# Redesigning a minibinder against a putative ferric reductase

The target is a putative ferric reductase from Nocardioides.

Target sequence: MPAVLSGPHGRFVHGKGTDRQVWIAGGVGVTPFLSWLRSLDEQPPPDRVDFFYSVSQESDGEVPYLAEMRAILERHPEVDLHVVRSAVDGRLTARRVLERSGADPRHLSIFMCGPEPMVRDLQQGFRADGVSALRIHREHFDWR

Starting binder sequence: SSELRRLEQILRHQERFRESLLRHFERIMSQGDLDPGERREAQENFLWSMALVDQEIQRLEGRIEEARRRQ

Co-folded model of the target and the binder:
Amino acid sequence: MPAVLSGPHGRFVHGKGTDRQVWIAGGVGVTPFLSWLRSLDEQPPPDRVDFFYSVSQESDGEVPYLAEMRAILERHPEVDLHVVRSAVDGRLTARRVLERSGADPRHLSIFMCGPEPMVRDLQQGFRADGVSALRIHREHFDWR
Amino acid sequence: SSELRRLEQILRHQERFRESLLRHFERIMSQGDLDPGERREAQENFLWSMALVDQEIQRLEGRIEEARRRQ
């Protein structure tokens, strides 16, 4: 099966980031990250990734793809999965991401895919906390 | 089985999302307010998104068929 590319834009691939990365998926925005996760055995991952997956489900048993993600990540300890259930854990914010990951915003690359309001708010927060616009990569299933 | 039920639930989620993407794209293209560059970018983003979703739906359908054979 061929690798899933980031499409005609070419910019949404983790290889374009630094070795310290945060991946943020909202809902069906998880789809491009599934392609990355499924290819980790064949393509070297970044040195350290914190992957935040924000969903509306209240229990782990109903989170789409969670069992597959955990099985993959048992083989890839450099990627740490953070499931954020917005109804239980509260909304995901840039500050929560930086606190939970411990990442230095001066060296961090961020890849986000999800609903436009979520991605917009997170981008504003990351910029306010010192992440360069050049290291924030976003796609949103569109919405325009 | 619970695996089959879970896979079918995920498939329905992806199918609803695909339908939403298509309707949204059709609405954007029918309104006619975009300049040519914006129109091209919207078309390219739509094609990229649909390819990812269609590939995942196809994968899920294969997993569901395999799970049904094991029952």
């Amino acid at each position: 099966m061929p690798a899933v590319l980031s499409g005609p834009h070419g910019r949404f691939v983790h290889g374009k980031g630094t070795d310290r990365q945060v991946w943020i998926a909202g809902g069906v925005g998880v789809t491009p990250f599934l392609s990355w996760l499924r290819s980790l055995d064949e393509q070297p991952p970044p040195d350290r990734v914190d992957f935040f997956y924000s969903v509306s489900q209240e229990s782990d048993g109903e989170v789409p793809y969670l069992a597959e993600m955990r099985a993959i990540l048992e083989r890839h300890p450099e990627v740490d999965l953070h499931v954020v259930r917005s109804a239980v854990d509260g909304r995901l914010t840039a500050r929560r991401v930086l606190e939970r990951s411990g990442a230095d915003p001066r060296h961090l690359s961020i890849f986000m895919c999800g609903p436009e309001p979520m991605v917009r708010d997170l981008q504003q927060g990351f910029r306010a906390d010192g992440v360069s616009a050049l290291r924030i990569h976003r796609e949103h299933f569109d919405w325009r | 089985s619970s695996e089959l039920r879970r896979l079918e639930q995920i498939l329905r989620h992806q199918e609803r999302f695909r339908e939403s993407l298509l309707r949204h794209f059709e609405r954007i293209m029918s309104q006619g307010d975009l300049d040519p560059g914006e129109r091209r970018e919207a078309q390219e983003n739509f094609l990229w998104s649909m390819a990812l979703v269609d590939q995942e739906i196809q994968r899920l359908e294969g997993r569901i068929e395999e799970a049904r054979r094991r029952q």

All structures and all changes in binding described here come from computation, not from measurement.

## 1. Positions 10 and 13

Glutamine in place of Ile10 and tryptophan in place of His13, both on the binder's first helix, give a predicted gain. His13 only grazes the target's Val28, whereas the larger tryptophan ring lies against Gly27, Val28, Val30, Pro64 and Tyr65. The binder's Gln10 keeps isoleucine's contact with target Tyr65 but loses Pro64.

Covering this largely nonpolar patch with tryptophan is the likelier source of the gain, although the substitutions are not tested separately. The mutant becomes the running best.

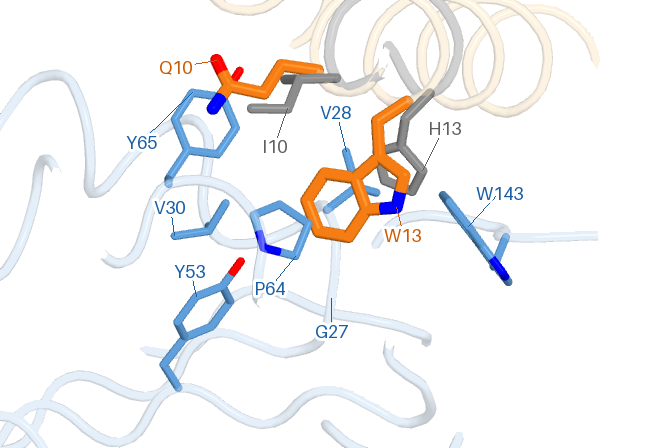
Tryptophan in place of His13 and glutamine in place of Ile10, with old side chains gray, new ones orange, and target residues including Val28, Val30, Pro64 and Tyr65 blue. These views use one predicted model apiece and draw its polar contacts as dashes; the description keeps to bonds found in a majority of the models.

## 2. Positions 51 and 60

On the second helix, glutamate in place of Ala51 with phenylalanine in place of Leu60 is computed to be highly unfavorable. In the running best, Ala51 has no lasting contact and Leu60 just reaches target Tyr65. The mutant cannot be placed reliably on the target, so there are no new contacts to read. An awkwardly placed charge or a crowding ring could be responsible, and neither substitution is kept.

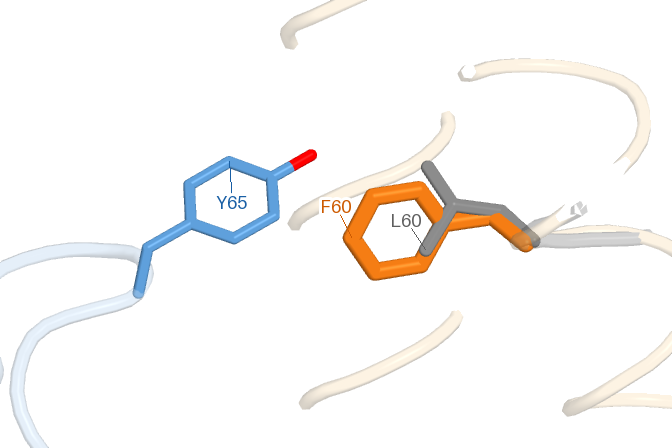
Phenylalanine in place of Leu60, overlaid on the earlier design's pose beside target Tyr65.

## 3. Position 56

Aspartate in place of Glu56, on the second helix, brings a large predicted loss. The glutamate forms a salt bridge with target Arg38 and both hydrogen-bonds to and rests against target Tyr65. With aspartate, no dependable binding arrangement emerges.

Aspartate has the same charge but is one methylene group shorter, which suggests that the carboxylate needs glutamate's reach to meet its partners. Glu56 stays.

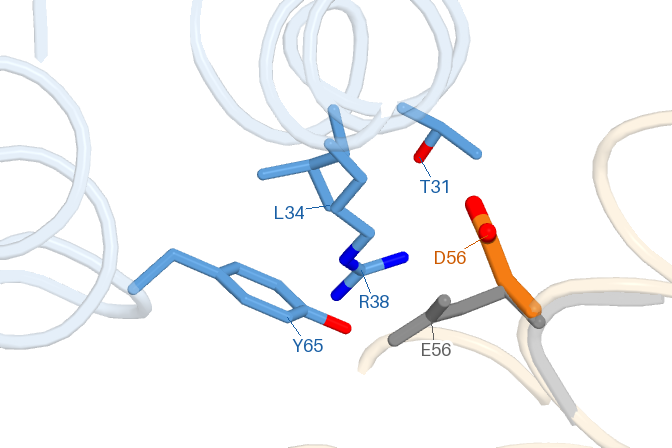
Aspartate in place of Glu56, superimposed on the earlier design's pose with target Thr31, Leu34, Arg38 and Tyr65.

## 4. Position 59

With tyrosine in place of Arg59, on the second helix, the mutant is expected to be a much stronger binder. Arg59 forms a salt bridge with target Glu68, but it also holds a positive charge close to target Arg38. Tyrosine gives up the bridge and lies against Arg38 as a neutral ring, so relief of repulsion may outweigh the lost pairing.

Elsewhere, binder Arg6 meets target Ala67, while binder Gln10 gains contact with target Pro64 and a hydrogen bond to the backbone of Tyr65. Tyr59 joins the running best.

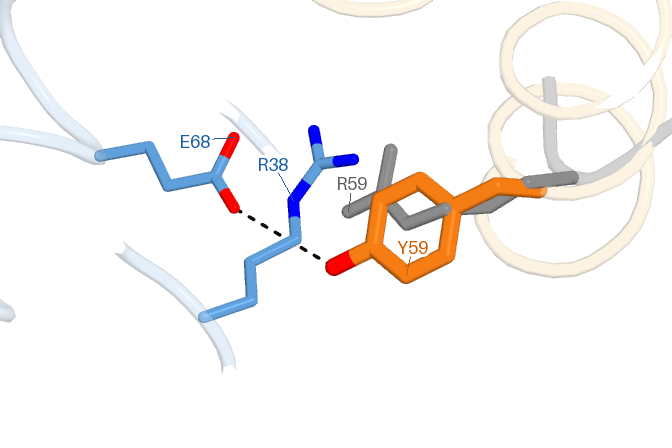
Tyrosine in place of Arg59, with target Arg38 and Glu68.

## 5. Positions 21, 48 and 49

This mutant has isoleucine in place of Leu21 on the first helix, with arginine in place of Trp48 and phenylalanine in place of Ser49 on the second, and is computed to be unfavorable. Residue 21 trades target Phe141 for Trp143. Trp48 lies against target Pro32, Glu139 and Phe141, whereas arginine touches Leu5 and forms a salt bridge with Glu139. Phe49 extends serine's contact with target Phe141 to Cys113, His140 and Trp143, and binder Gln10 loses target Pro64.

The new contacts evidently do not ensure a gain, but no single substitution can be blamed. The set is dropped.

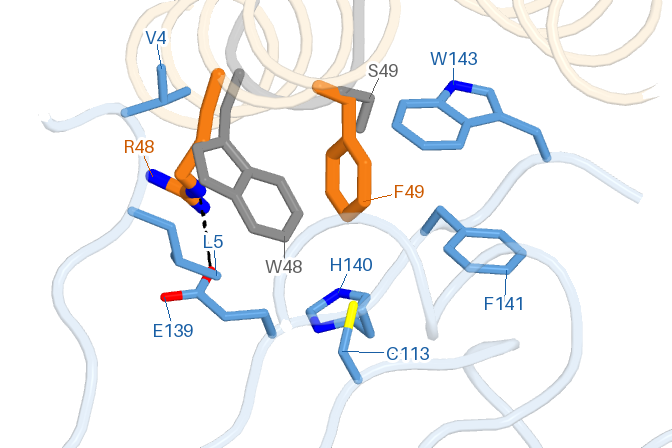
Arginine in place of Trp48 and phenylalanine in place of Ser49, with target residues including Leu5, Cys113, Glu139 and Phe141.

## 6. Position 21

Glycine in place of Leu21 leaves predicted binding about the same. Leucine's contact with target Phe141 disappears, and glycine only brushes Trp143. Binder His24 also loses its packing against target Asp142. However, the binder's Ser49 and Met50 now reach target Trp143, and its Val53 reaches target Phe141, so nearby residues may compensate for the missing side chain. The running best keeps Leu21.

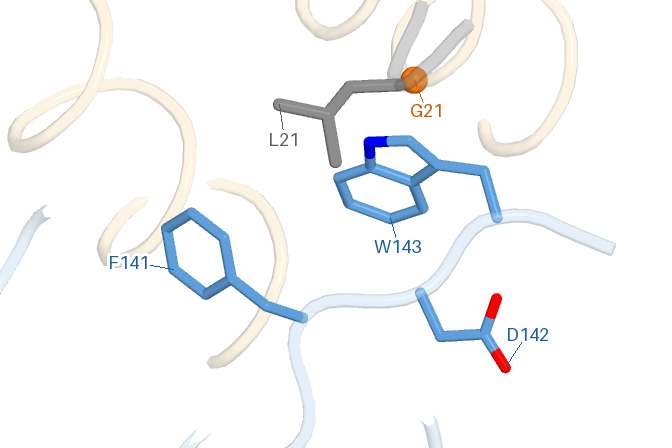
Glycine in place of Leu21, with target Phe141, Asp142 and Trp143.

## 7. Positions 17, 21 and 53

Combining leucine in place of Phe17, glycine in place of Leu21 and serine in place of Val53 produces a large predicted loss. On the first helix, Leu17 retains target Val28 and Trp143 but loses Phe141, as does Gly21. Residue 53, on the second helix, has no stable contact in either form. Binder residues 48 to 50 gain contacts, while Arg6 and Gln10 lose target Glu62 and Pro64, respectively.

Since Gly21 alone is tolerated, the cost probably lies in the other substitutions or in shrinking several hydrophobic side chains at once. None is carried forward.

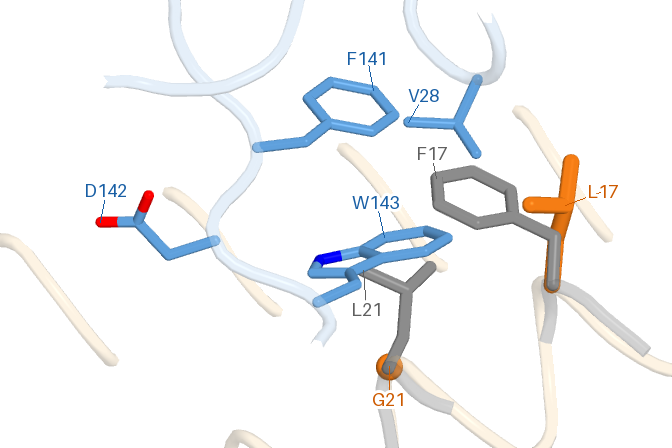
Leucine in place of Phe17 and glycine in place of Leu21, with target Val28, Phe141, Asp142 and Trp143.

## 8. Positions 10, 17 and 49

Asparagine in place of Gln10, glutamine in place of Phe17 and phenylalanine in place of Ser49 are together computed to be favorable. Asn10 keeps the hydrogen bond to the backbone of target Tyr65 but leaves Pro64. Gln17 retains target Val28 while releasing Phe141 and Trp143. Where Ser49 meets only target Phe141, phenylalanine also reaches Val28, Cys113 and His140. Among other adjustments, binder Trp48 exchanges target Phe141 for Cys113.

One reading is that the ring at 49 takes over space vacated at 17. That would fit mutant 5, where Phe49 accompanies Phe17 in a predicted loss, but neither mutant isolates the effect. All three substitutions enter the running best.

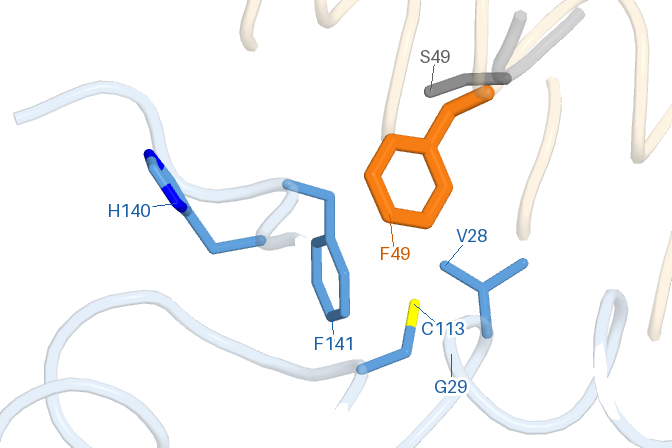
Phenylalanine in place of Ser49, with target Val28, Gly29, Cys113, His140 and Phe141.

## 9. Position 30

Alanine in place of Ser30, at the end of the first helix, is computed to be neutral. Neither side chain engages the target steadily, which probably explains the result. A hydrogen bond appears between binder Gln55 and the backbone of target Ala3 without evident benefit, and Ser30 is retained.

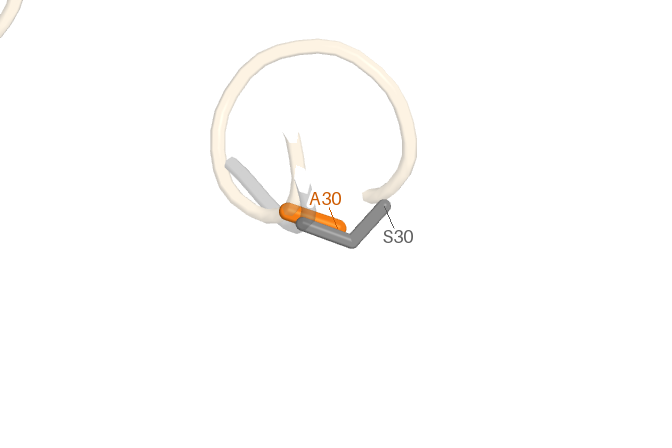
Alanine in place of Ser30, with no target residue near enough to be drawn.

## 10. Positions 10, 21 and 56

A mutant with alanine in place of Asn10, serine in place of Leu21 and alanine in place of Glu56 is expected to be a much weaker binder. Its position on the target cannot be modelled with confidence. The substitutions remove the side chains that bond to the backbone of target Tyr65, cover Val28 and Phe141, and pair with Arg38. Given mutant 3, losing Glu56 is the leading suspect, though the others may contribute. The running best is unchanged.

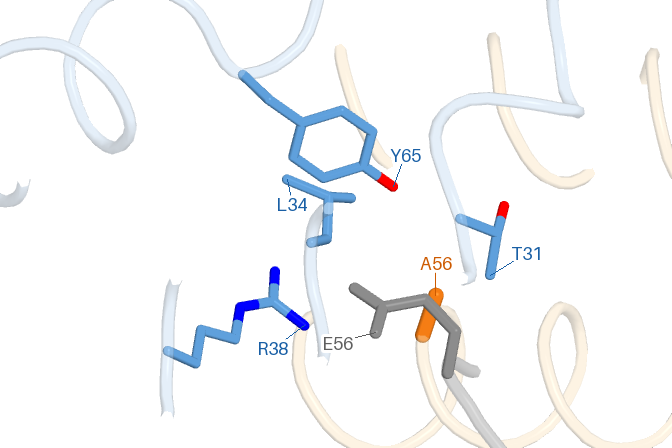
Alanine in place of Glu56, with target Thr31, Leu34, Arg38 and Tyr65.

## 11. Positions 21 and 55

Isoleucine in place of Leu21 and arginine in place of Gln55 yield no clear predicted gain or loss. Isoleucine keeps target Val28 but loses Phe141. On the second helix, Gln55 has no persistent partner and arginine merely skims target Leu5. Neither difference seems to matter much, and neither substitution is adopted.

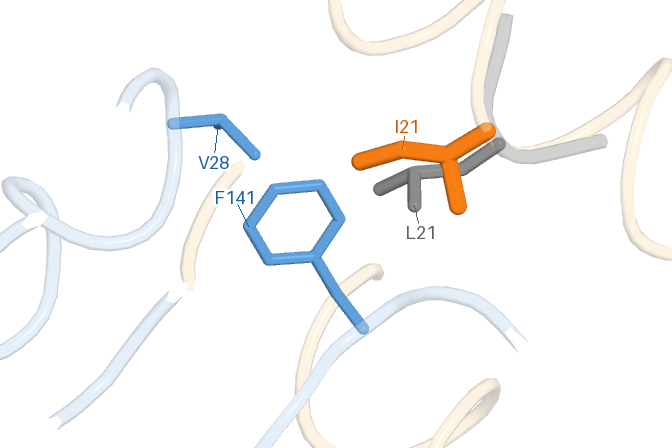
Isoleucine in place of Leu21, with target Val28 and Phe141.

## 12. Positions 6, 19 and 48

With leucine in place of Arg6, alanine in place of Glu19 and arginine in place of Trp48, predicted binding is essentially unchanged. On the first helix, residue 6 loosens its contact with target Ala67, and residue 19 has no regular partner either way. Trp48 spreads across target Pro8, Phe12, Pro32, Cys113 and Glu139, and arginine exchanges all this for a salt bridge with Glu139.

The charge pair may offset the lost packing, which cautions against blaming Arg48 alone for mutant 5. The running best stands.

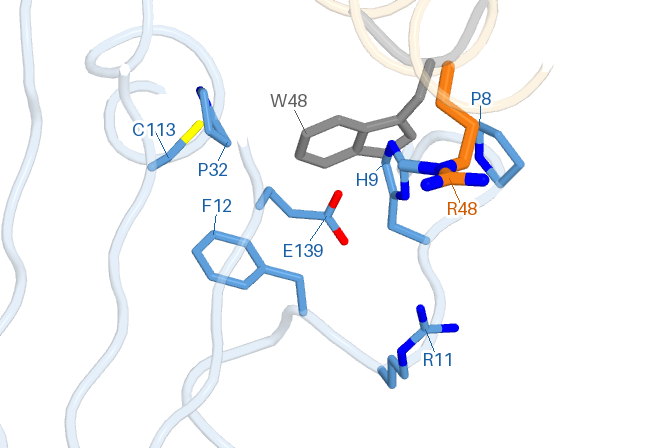
Arginine in place of Trp48, with target residues including Pro8, Phe12, Pro32, Cys113 and Glu139.

## 13. Positions 38 and 56

Lysine in place of the binder's Glu38, together with alanine in place of Glu56, is computed to be strongly unfavorable. Binder residue 38, early in the second helix, makes no sustained contact before or after. Ala56 can form neither the salt bridge with target Arg38 nor the hydrogen bond to Tyr65, and it scarcely reaches Thr31 and Tyr65. The binder shifts, and its Arg6, Trp13 and Gln14 lose packing against target Ala67, Val28 and Tyr65, respectively.

Alongside mutants 3 and 10, this suggests that Glu56 helps hold the whole binder in position. Both substitutions are discarded.

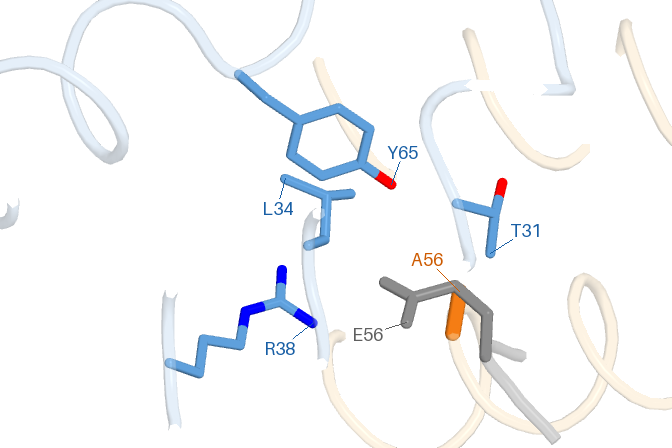
Alanine in place of Glu56, shown with the target's Thr31, Leu34, Arg38 and Tyr65.

## 14. Position 67

Valine in place of the binder's Ala67, near the end of the second helix, makes little predicted difference. Neither residue has a steady partner on the target, so the added bulk presumably has nothing to cover. Binder Trp48 gains a hydrogen bond to the backbone of target Val4, but the running best stays as it is.

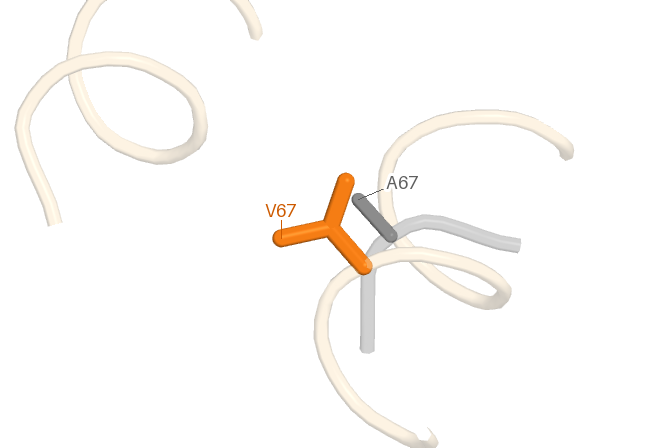
Valine in place of binder Ala67, with no target residue close enough to show.

## 15. Positions 21, 36 and 45

Isoleucine in place of Leu21, glutamate in place of Pro36 and glutamine in place of Asn45 are computed to be neutral as a set. Residue 21 keeps target Val28 and swaps Phe141 for Trp143, which binder Phe25 no longer touches. On the second helix, residue 36 remains without a stable contact, and residue 45 trades packing against target Trp143 for a hydrogen bond to His140. These exchanges may roughly cancel, and none is kept.

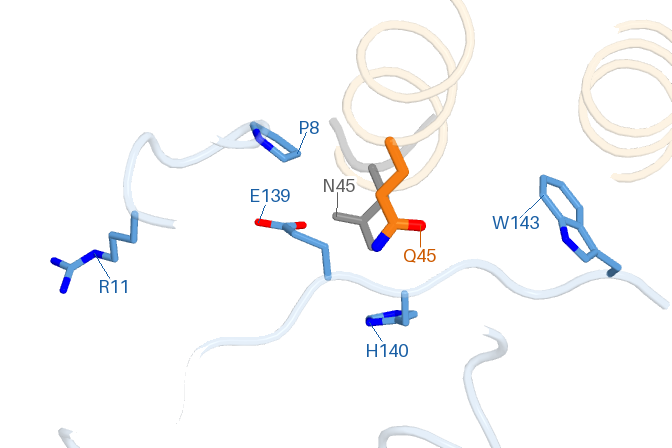
Glutamine in place of Asn45, with target residues including Glu139, His140 and Trp143.

## 16. Positions 21 and 28

The mutant carrying isoleucine in place of Leu21 and threonine in place of Ile28 is expected to bind about as well as the running best. Residue 21 moves from target Val28 and Phe141 to Trp143. Farther along the first helix, residue 28 loses its faint contact with target Trp143, and binder Phe25 also parts from that ring. Packing around this tryptophan appears adaptable. Neither substitution goes forward.

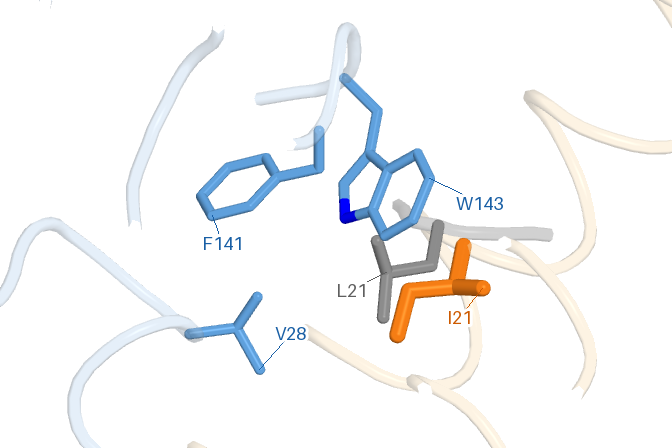
Isoleucine in place of Leu21, with target Val28, Phe141 and Trp143.

## 17. Positions 42 and 59

On the second helix, glycine in place of Ala42 and leucine in place of Tyr59 leave predicted binding roughly level. Their respective contacts with target Trp143 and Arg38 become marginal. Binder Met29 gains target Trp143 as His24 loses it, and binder Trp13 loses target Val28.

That leucine serves about as well as tyrosine suggests that mutant 4 owes much to removing arginine from position 59. The inference is tentative, because binder Arg63 now approaches target Arg38 and pairs with Glu68 at no apparent net cost. The substitutions are not retained.

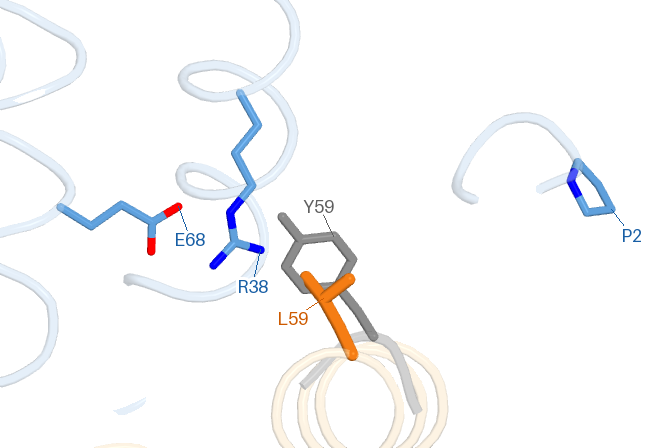
Leucine in place of Tyr59, with target Pro2, Arg38 and Glu68.

## The resulting design

The best design overall is mutant 8, a large predicted gain over the start, with a confidently modelled interface. It carries asparagine in place of Ile10, tryptophan in place of His13, glutamine in place of Phe17, phenylalanine in place of Ser49 and tyrosine in place of Arg59.

Final binder sequence: SSELRRLEQNLRWQERQRESLLRHFERIMSQGDLDPGERREAQENFLWFMALVDQEIQYLEGRIEEARRRQ

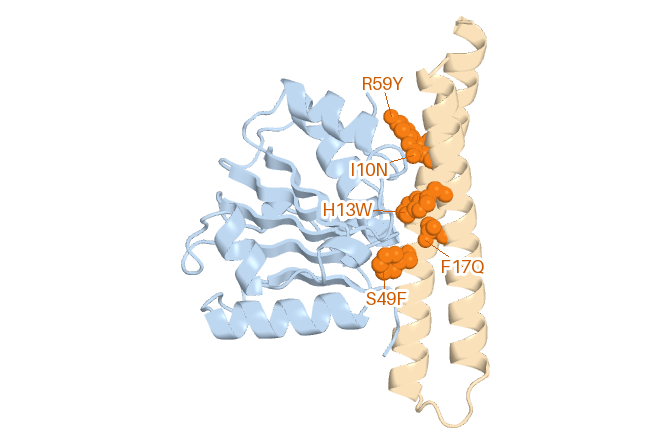
The whole final complex, with the target pale blue, the binder pale orange and the side chains that differ from the start as orange spheres.

## What this target wants from a binder

The predictions most clearly favor glutamate at binder position 56, where it reaches the target's Arg38 and Tyr65. Every mutant that replaces it shows a large predicted loss, even with aspartate. Nearby, at position 59, they favor an uncharged side chain such as tyrosine or leucine.

They also favor tryptophan at 13, over the target patch around Val28, Pro64 and Tyr65, and phenylalanine at 49, against target Cys113, His140 and Phe141. The latter comes with glutamine at 17 and with asparagine at 10, which bonds to the target's backbone. All of these preferences rest on combined substitutions. Tryptophan at 48 packs broadly, though arginine paired with target Glu139 is tolerated in one of two combinations. Position 21 can accept isoleucine or glycine, and substitutions away from the interface, at 30 and 67, bring no predicted benefit.

The predictions argue against shortening Glu56, placing arginine at 59, shrinking the hydrophobic side chains at 17, 21 and 53 together, and combining glutamate at 51 with phenylalanine at 60.